The surface covered by this nanobody lay along one helix of the bacterial small ribosomal subunit protein bS20. It offered a hydrophobic patch of leucine and valine, flanked by serines, a glutamine and the long, positively charged side chains of lysine and arginine.

Target sequence: MARRHKSAMKRMRQEQKRHLRNVSVKSSLKTFAKHVERFVDQKDVSHAETMLRKAMSAFDKAAGKGIIHPNKAARKKAALSRKVHALQRGA

Starting nanobody: QVQLQESGGGLVQPGGSLRLSCIASGRTLSLDAMGWFRQVPGKERTFVSGIDWRSGNTYYVNSVKGRFTISRDRAKNTVYLQMNSLKPEDTAVYYCAALDKVTDELYWGQGTQVTVSS

The two are predicted to dock like this:
């Protein structure tokens, strides 16, 4: 059985690059979440809803690419959705 | 197109501290993120810490949280790694890495040796 040493080395080099890309993507997810929270604090329903949709898409994309765990993405999306939902109900 | 130069490695006793520096240079420098990796002989290079260039948000592998601090000086295109409470298992060659925003290329320095031993 032939050893696939070159394939393993390429996979490791790609993972190294992915670590730094993940830093950049994780930073953008924080920015999206902060914007949703800011609009909720301002009681700006329309911008909060629009920003929530953008944030949820970014979290889904990051989870699909393996940058964050799908369970973490689900928890973050649910938390932001609850805040916007509370704003919509006047709570 | 990006050139990286590390410095600050050396020999230190357990519990000691070192500060690594890495200067990025190049003609049209557009940094997305920078970070530090380390490699022990016979093992693969592993992520230690990274910093988002624009926001300054930082990230760490669990084994160095609370002991290592990454920071940057955007005016000098320099990233730092302050390493406190060093342990023998931190012994490695430390490599600076930079991700170019425009080319989406990953660049590496030549590495600096950190040795934590009596």

Numbering runs sequentially along each chain, with no antibody scheme. Every structure here was computed, and every effect on binding reflects a prediction model's judgment of the interface, not a measurement.

At the start, the binder's CDR3 lay against target K17, L20 and R21, CDR1 reached S24, and CDR2 gathered around S27. Framework residues covered the stretch from target M12 to V23. Each variant was compared with the parent sequence, meaning the best design up to that point.

## Variant 1: D52L and L106V

We begin with a pair of edits. Binder D52, in CDR2, had hydrogen-bonded to target S27 and rested against it, while L106, in CDR3, had leaned on target Q16 and K17. The variant ranked far lower, and the model could not place it confidently. Lost polarity at 52 or shorter reach at 106 could have been responsible, but the pair did not tell us which.

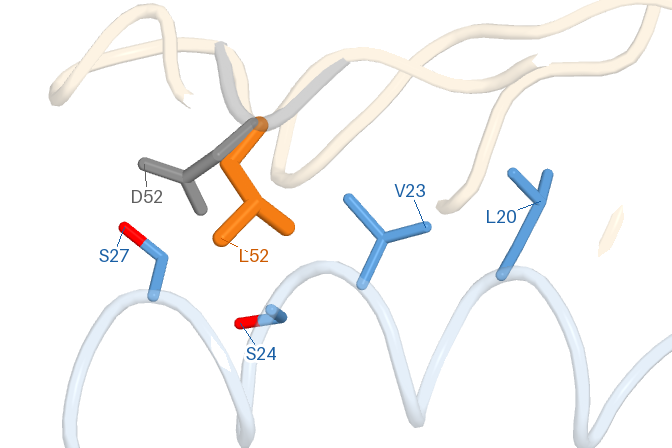
D52L laid onto the earlier design's pose near target L20, V23, S24 and S27, with the old side chain gray, the new one orange and target residues blue. In every panel, a dashed line is a polar contact in that particular model; some don't hold up in repeat predictions, and the text doesn't count them.

## Variant 2: A98V

Next came a slightly larger side chain in CDR3, where binder A98 had only grazed target L20. The ranking held level, so the parent sequence stayed. Valine grazed L20 too, and while binder A33 picked up target V23, F37 let go of target H19. The extra bulk apparently added little useful surface.

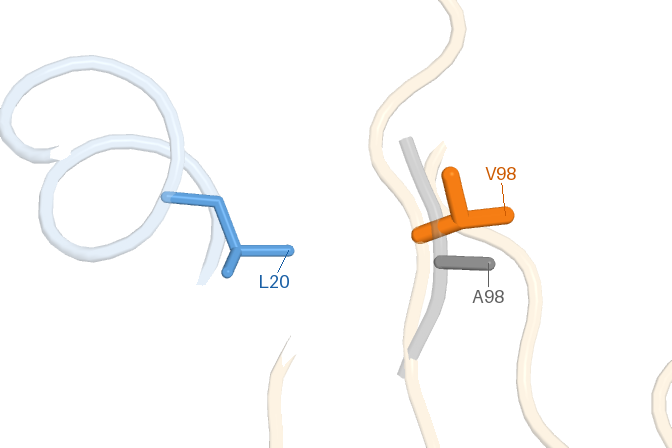
A98V beside target L20.

## Variant 3: G35W

Here the smallest residue became the largest. Binder G35, in CDR1, had made only glancing contact with target L20. The model judged this variant far less likely to bind and gave it no reliable pose. The space above the glycine was probably needed by the helix itself, leaving no room for an indole ring.

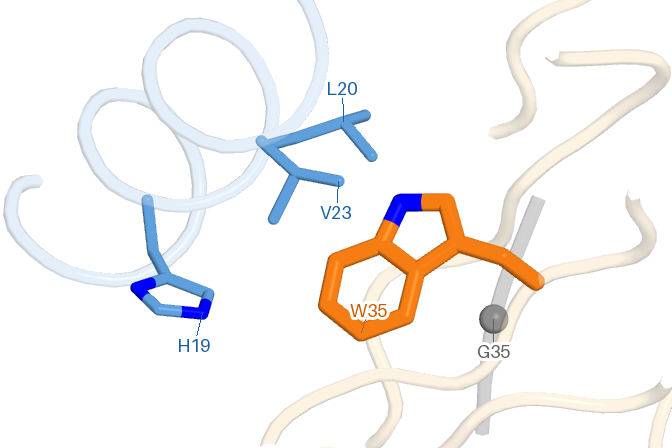
G35W near target H19, L20 and V23.

## Variant 4: L99V

Binder L99, in CDR3, had nestled against target K17, L20 and R21. Shortening it to valine brought a large predicted loss, with no dependable pose. Lysine and arginine have greasy stems beneath their charged tips, and valine probably could not reach far enough to cover that surface along with L20.

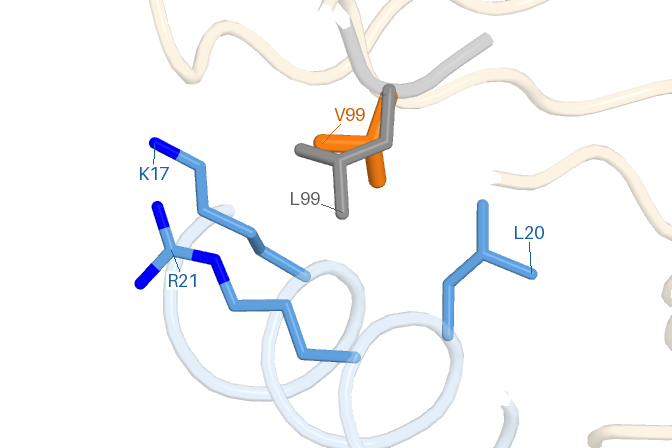
L99V with target K17, L20 and R21.

## Variant 5: M34V

Back in CDR1, binder M34 had just brushed target L20. With valine there, the variant outperformed in silico and became the parent sequence. V34 itself still only brushed L20, but its neighbor A33 now sat against target L20 and V23. This position usually faces a nanobody's core, so the benefit may have been indirect, through a better-seated loop.

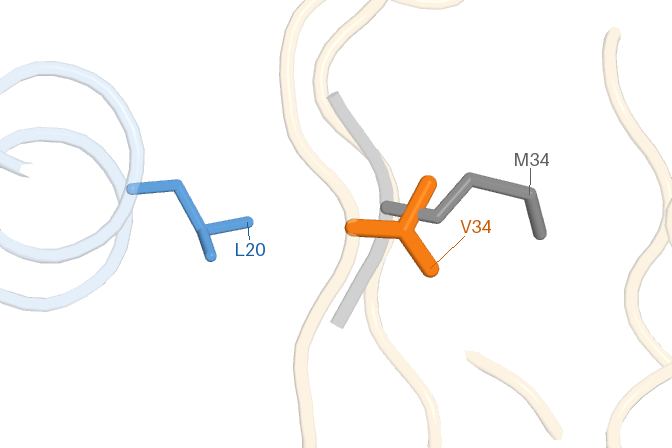
M34V near target L20.

## Variant 6: S55T

Binder S55, in CDR2, had formed a hydrogen bond with target S27. Threonine left the prediction about where it was, and the edit was not kept. The hydrogen bond survived, as one might expect with the hydroxyl retained, and the added methyl group found no new partner.

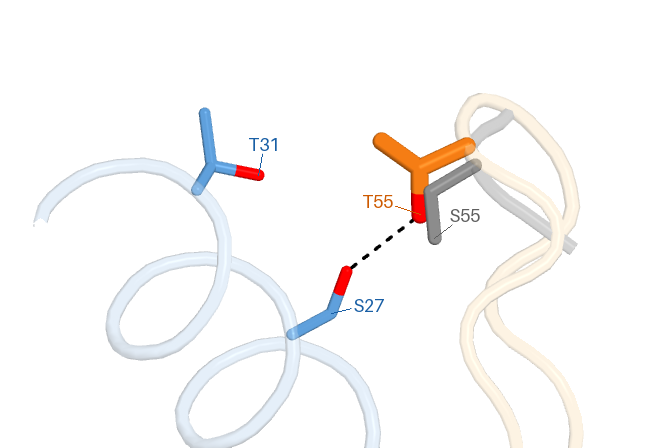
S55T with target S27 and T31.

## Variant 7: G50L

This edit put leucine in CDR2, where binder G50 had lightly touched target V23. The variant underperformed badly in silico, and no trustworthy pose emerged. Leucine against valine sounds like good chemistry, but it needs space, and the helix probably lay too close.

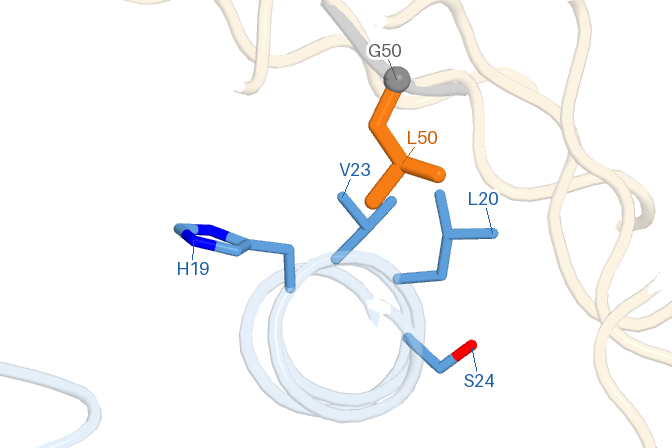
G50L laid onto the earlier design's pose, near target H19, L20, V23 and S24.

## Variant 8: D104G

Binder D104, in CDR3, had made a salt bridge with target R21 and used its own backbone to hydrogen-bond to K17. Removing the side chain produced neither a predicted gain nor a loss, and the parent sequence stood. Glycine kept the backbone bond and gave up the salt bridge, suggesting that the charge pair contributed little.

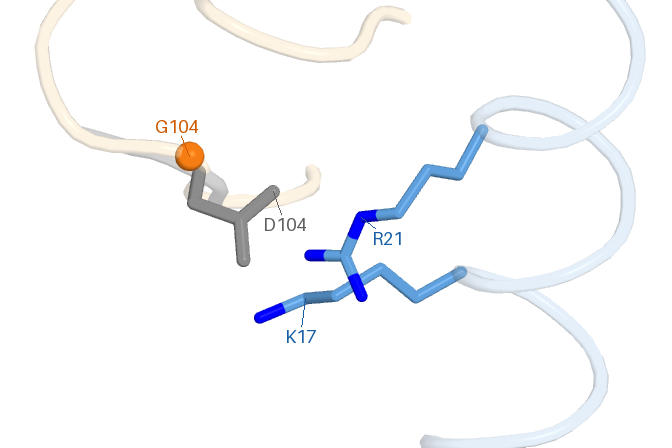
D104G with target K17 and R21.

## Variant 9: L106M

Methionine replaced binder L106, which had rested on target Q16 and K17. The variant ranked about the same and was set aside. M106 kept those contacts and reached L20 as well, while binder Y59 lost a hydrogen bond to the backbone of target K26. Either long hydrophobic side chain seemed to serve here.

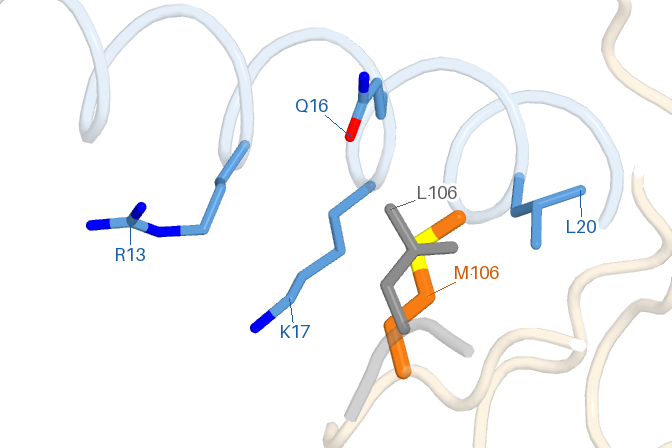
L106M among target R13, Q16, K17 and L20.

## Variant 10: G50D

We return to binder G50 and its faint contact with target V23, this time with aspartate. The predicted loss was large, and the model found no convincing placement. As with leucine, crowding was the likely problem, perhaps compounded by burying a charge beside a hydrophobic patch.

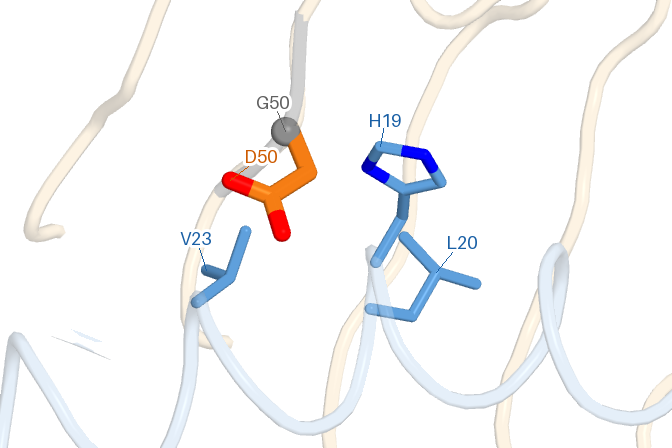
G50D laid onto the earlier design's pose, near target H19, L20 and V23.

## Variant 11: D104Q

Now glutamine took the place of binder D104, the partner of target K17 and R21. By the model, this variant was about as likely to bind as the parent sequence, which was retained. Once again the backbone bond to K17 persisted and the salt bridge to R21 disappeared, reinforcing the idea that the charge was dispensable.

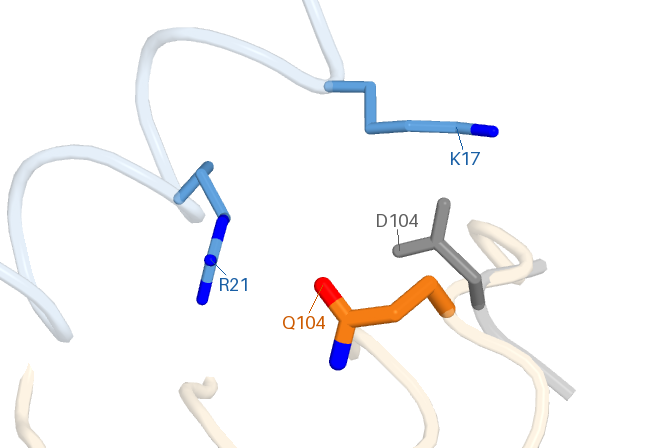
D104Q with target K17 and R21.

## Variant 12: D104Y and L106E

These edits both fell in CDR3, where D104 had engaged target K17 and R21, and L106 had covered Q16 and K17. Together they ranked far lower, without a credible pose. Since 104 had tolerated other substitutions, the loss of hydrophobic cover at 106 was a reasonable suspect, although the bulky tyrosine could not be ruled out.

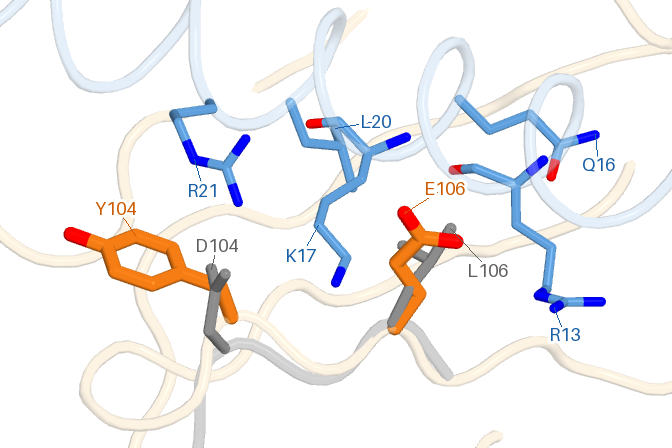
D104Y and L106E laid onto the earlier design's pose, near target R13, Q16, K17, L20 and R21.

## Variant 13: L99R

This edit placed a positive charge at binder 99, where leucine had contacted target K17, L20 and R21. The result was a tie in silico, so leucine stayed. Arginine still lay against L20 and R21, despite sharing the latter's charge. Meanwhile, binder E105 formed a salt bridge with target K17, and L106 reached L20. Set beside the valine result, this suggested that length mattered at 99, with the new contacts perhaps offsetting any repulsion.

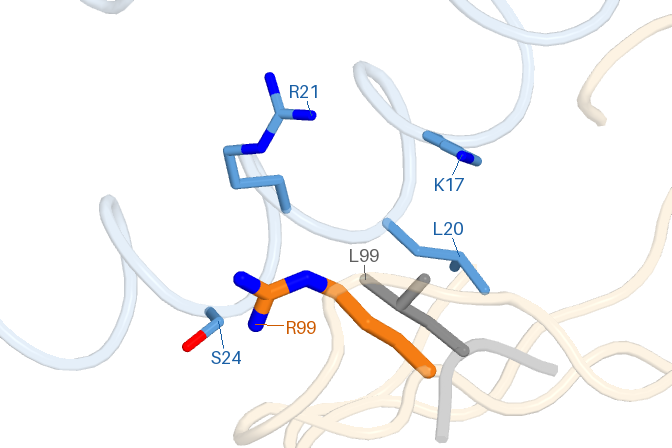
L99R with target K17, L20, R21 and S24.

## Variant 14: A33T

Binder A33, in CDR1, had been sitting against target L20 and V23. Threonine made no real difference to the ranking and was not carried forward. It kept that packing, extended it to S24 and hydrogen-bonded to the backbone of L20, while binder N57 gained a bond to the backbone of target S27. These added contacts did not explain the flat result.

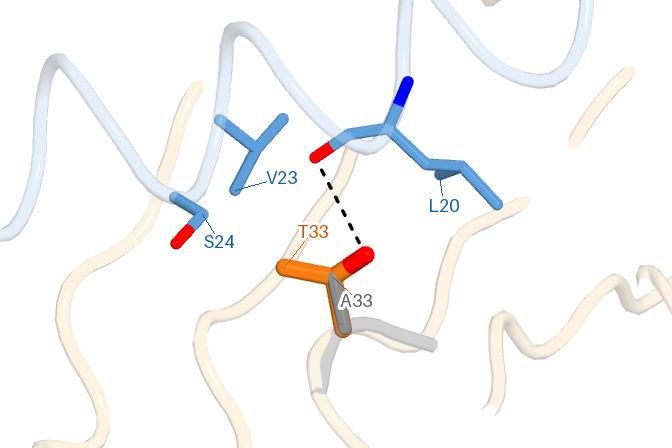
A33T with target L20, V23 and S24.

## Variant 15: G50S and D52A

In CDR2, binder G50 had skimmed target V23, and D52 had touched and hydrogen-bonded to S27. With serine and alanine in their places, the model found the variant far less likely to bind and could not settle on a pose. Even serine may have crowded position 50, but the truncation at 52 could also have been the cause.

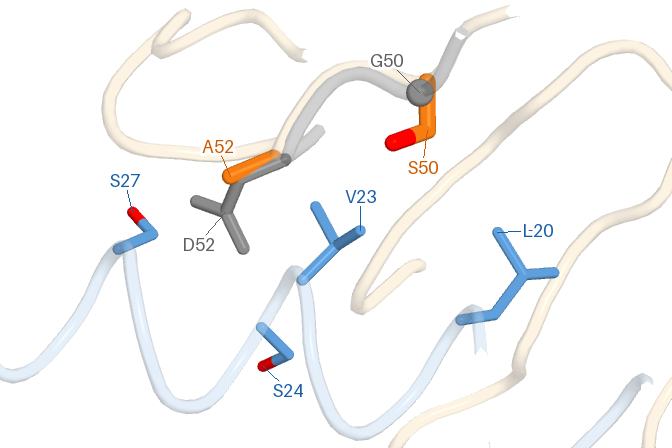
G50S and D52A near target L20, V23, S24 and S27.

## Variant 16: D32L

Binder D32, in CDR1, had hydrogen-bonded to target S24. Leucine brought a predicted gain, and this variant became the parent sequence. L32 lay against S24, trading the hydrogen bond for packing. An aspartate pays to shed its water at an interface, and the bond to serine may not have repaid that cost.

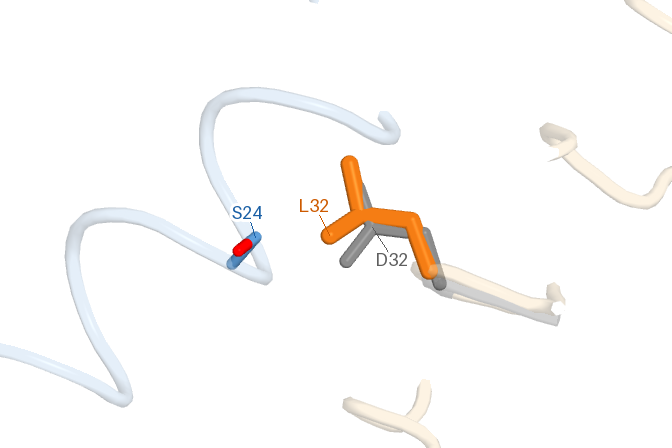
D32L beside target S24.

## Variant 17: L32P and G50T

Binder L32 had rested on target S24, and G50 had been in marginal contact with V23. Changing both led to a large predicted loss. P32 held no consistent contact, while T50 pressed on target L20 and V23. Binder A33 and F47 lost V23, D52 gained contacts with V23 and S24, and L99 with K17. Threonine may have nudged the helix out of place, though proline could also have distorted CDR1.

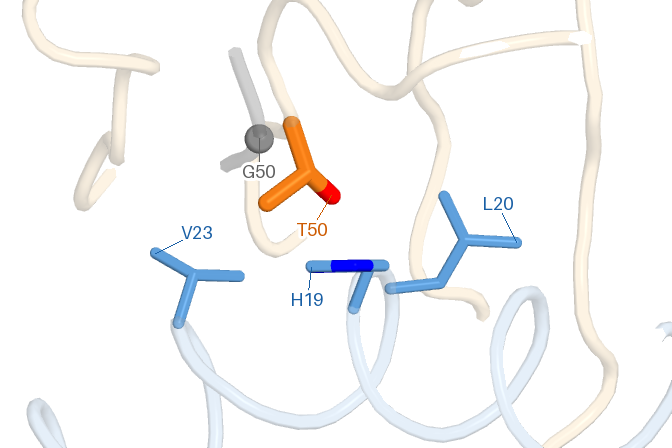
G50T with target H19, L20 and V23.

## Variant 18: S55T and N57D

Binder S55 and N57 had both hydrogen-bonded to target S27, with N57 also lying against it. The double edit ranked higher and became the parent sequence. T55 and D57 preserved those contacts, while D52 lost its hydrogen bond to S27. S55T alone had been neutral in an earlier parent sequence, which pointed toward N57D or the combination. A negative charge may have suited nearby target K30 and K34, although no salt bridge appeared.

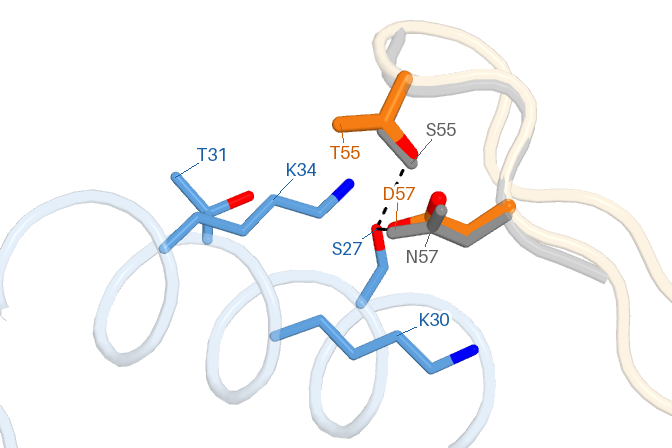
S55T and N57D with target S27, K30, T31 and K34.

## Variant 19: G35L

Leucine replaced binder G35, which had scarcely met target L20. The variant underperformed by a wide margin in silico, with no reliable pose, and the parent sequence was unchanged. Although much smaller than tryptophan, leucine probably also intruded on space the helix needed.

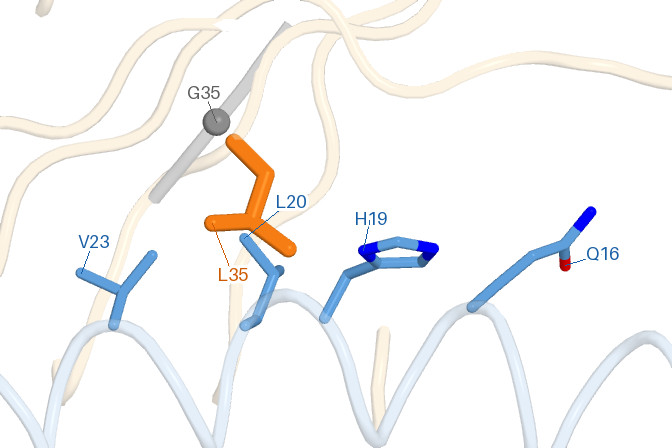
G35L laid onto the earlier design's pose, near target Q16, H19, L20 and V23.

## The resulting design

The best design overall was variant 18, carrying D32L, M34V, S55T and N57D. It ranked far higher than the start, and its interface was predicted with confidence.

Final nanobody: QVQLQESGGGLVQPGGSLRLSCIASGRTLSLLAVGWFRQVPGKERTFVSGIDWRTGDTYYVNSVKGRFTISRDRAKNTVYLQMNSLKPEDTAVYYCAALDKVTDELYWGQGTQVTVSS

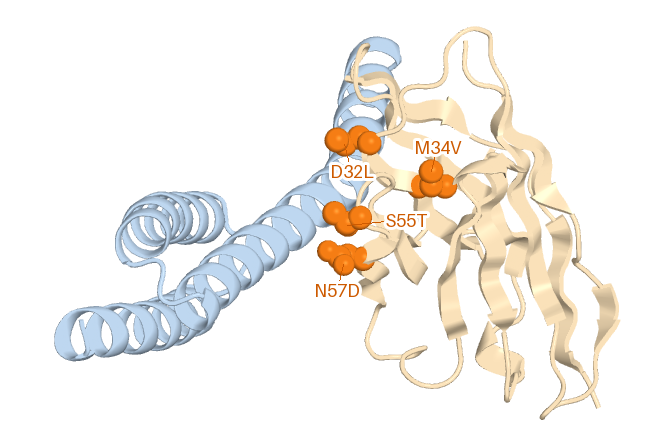
The whole final complex, with the target pale blue, the binder pale orange and side chains that differ from the start shown as orange spheres.

So what did this target want? The predictions favored a close-fitting, largely hydrophobic cradle for target L20 and V23. Binder A33 covered that patch, while framework F37, F47 and W108 continued along H19 and Q16, though those aromatics were never varied. In CDR3, the model favored long side chains against the region around target K17 and R21: leucine or arginine at 99, and leucine or methionine at 106. Position 104 supplied a backbone hydrogen bond, and its charge appeared optional.

Farther along the helix, the predictions favored leucine at binder 32 against target S24, with valine at 34 nearby. Around target S27 they favored small polar side chains, T55 and D57, alongside D52 and with Y59 extending over V23, K26 and K30.

Above all, the predictions argued against filling in binder G35 or G50, since every variant that did so ranked far lower. They also disfavored shortening L99 to valine, and, less certainly because the edits came in pairs, replacing D52 or making 106 short or acidic.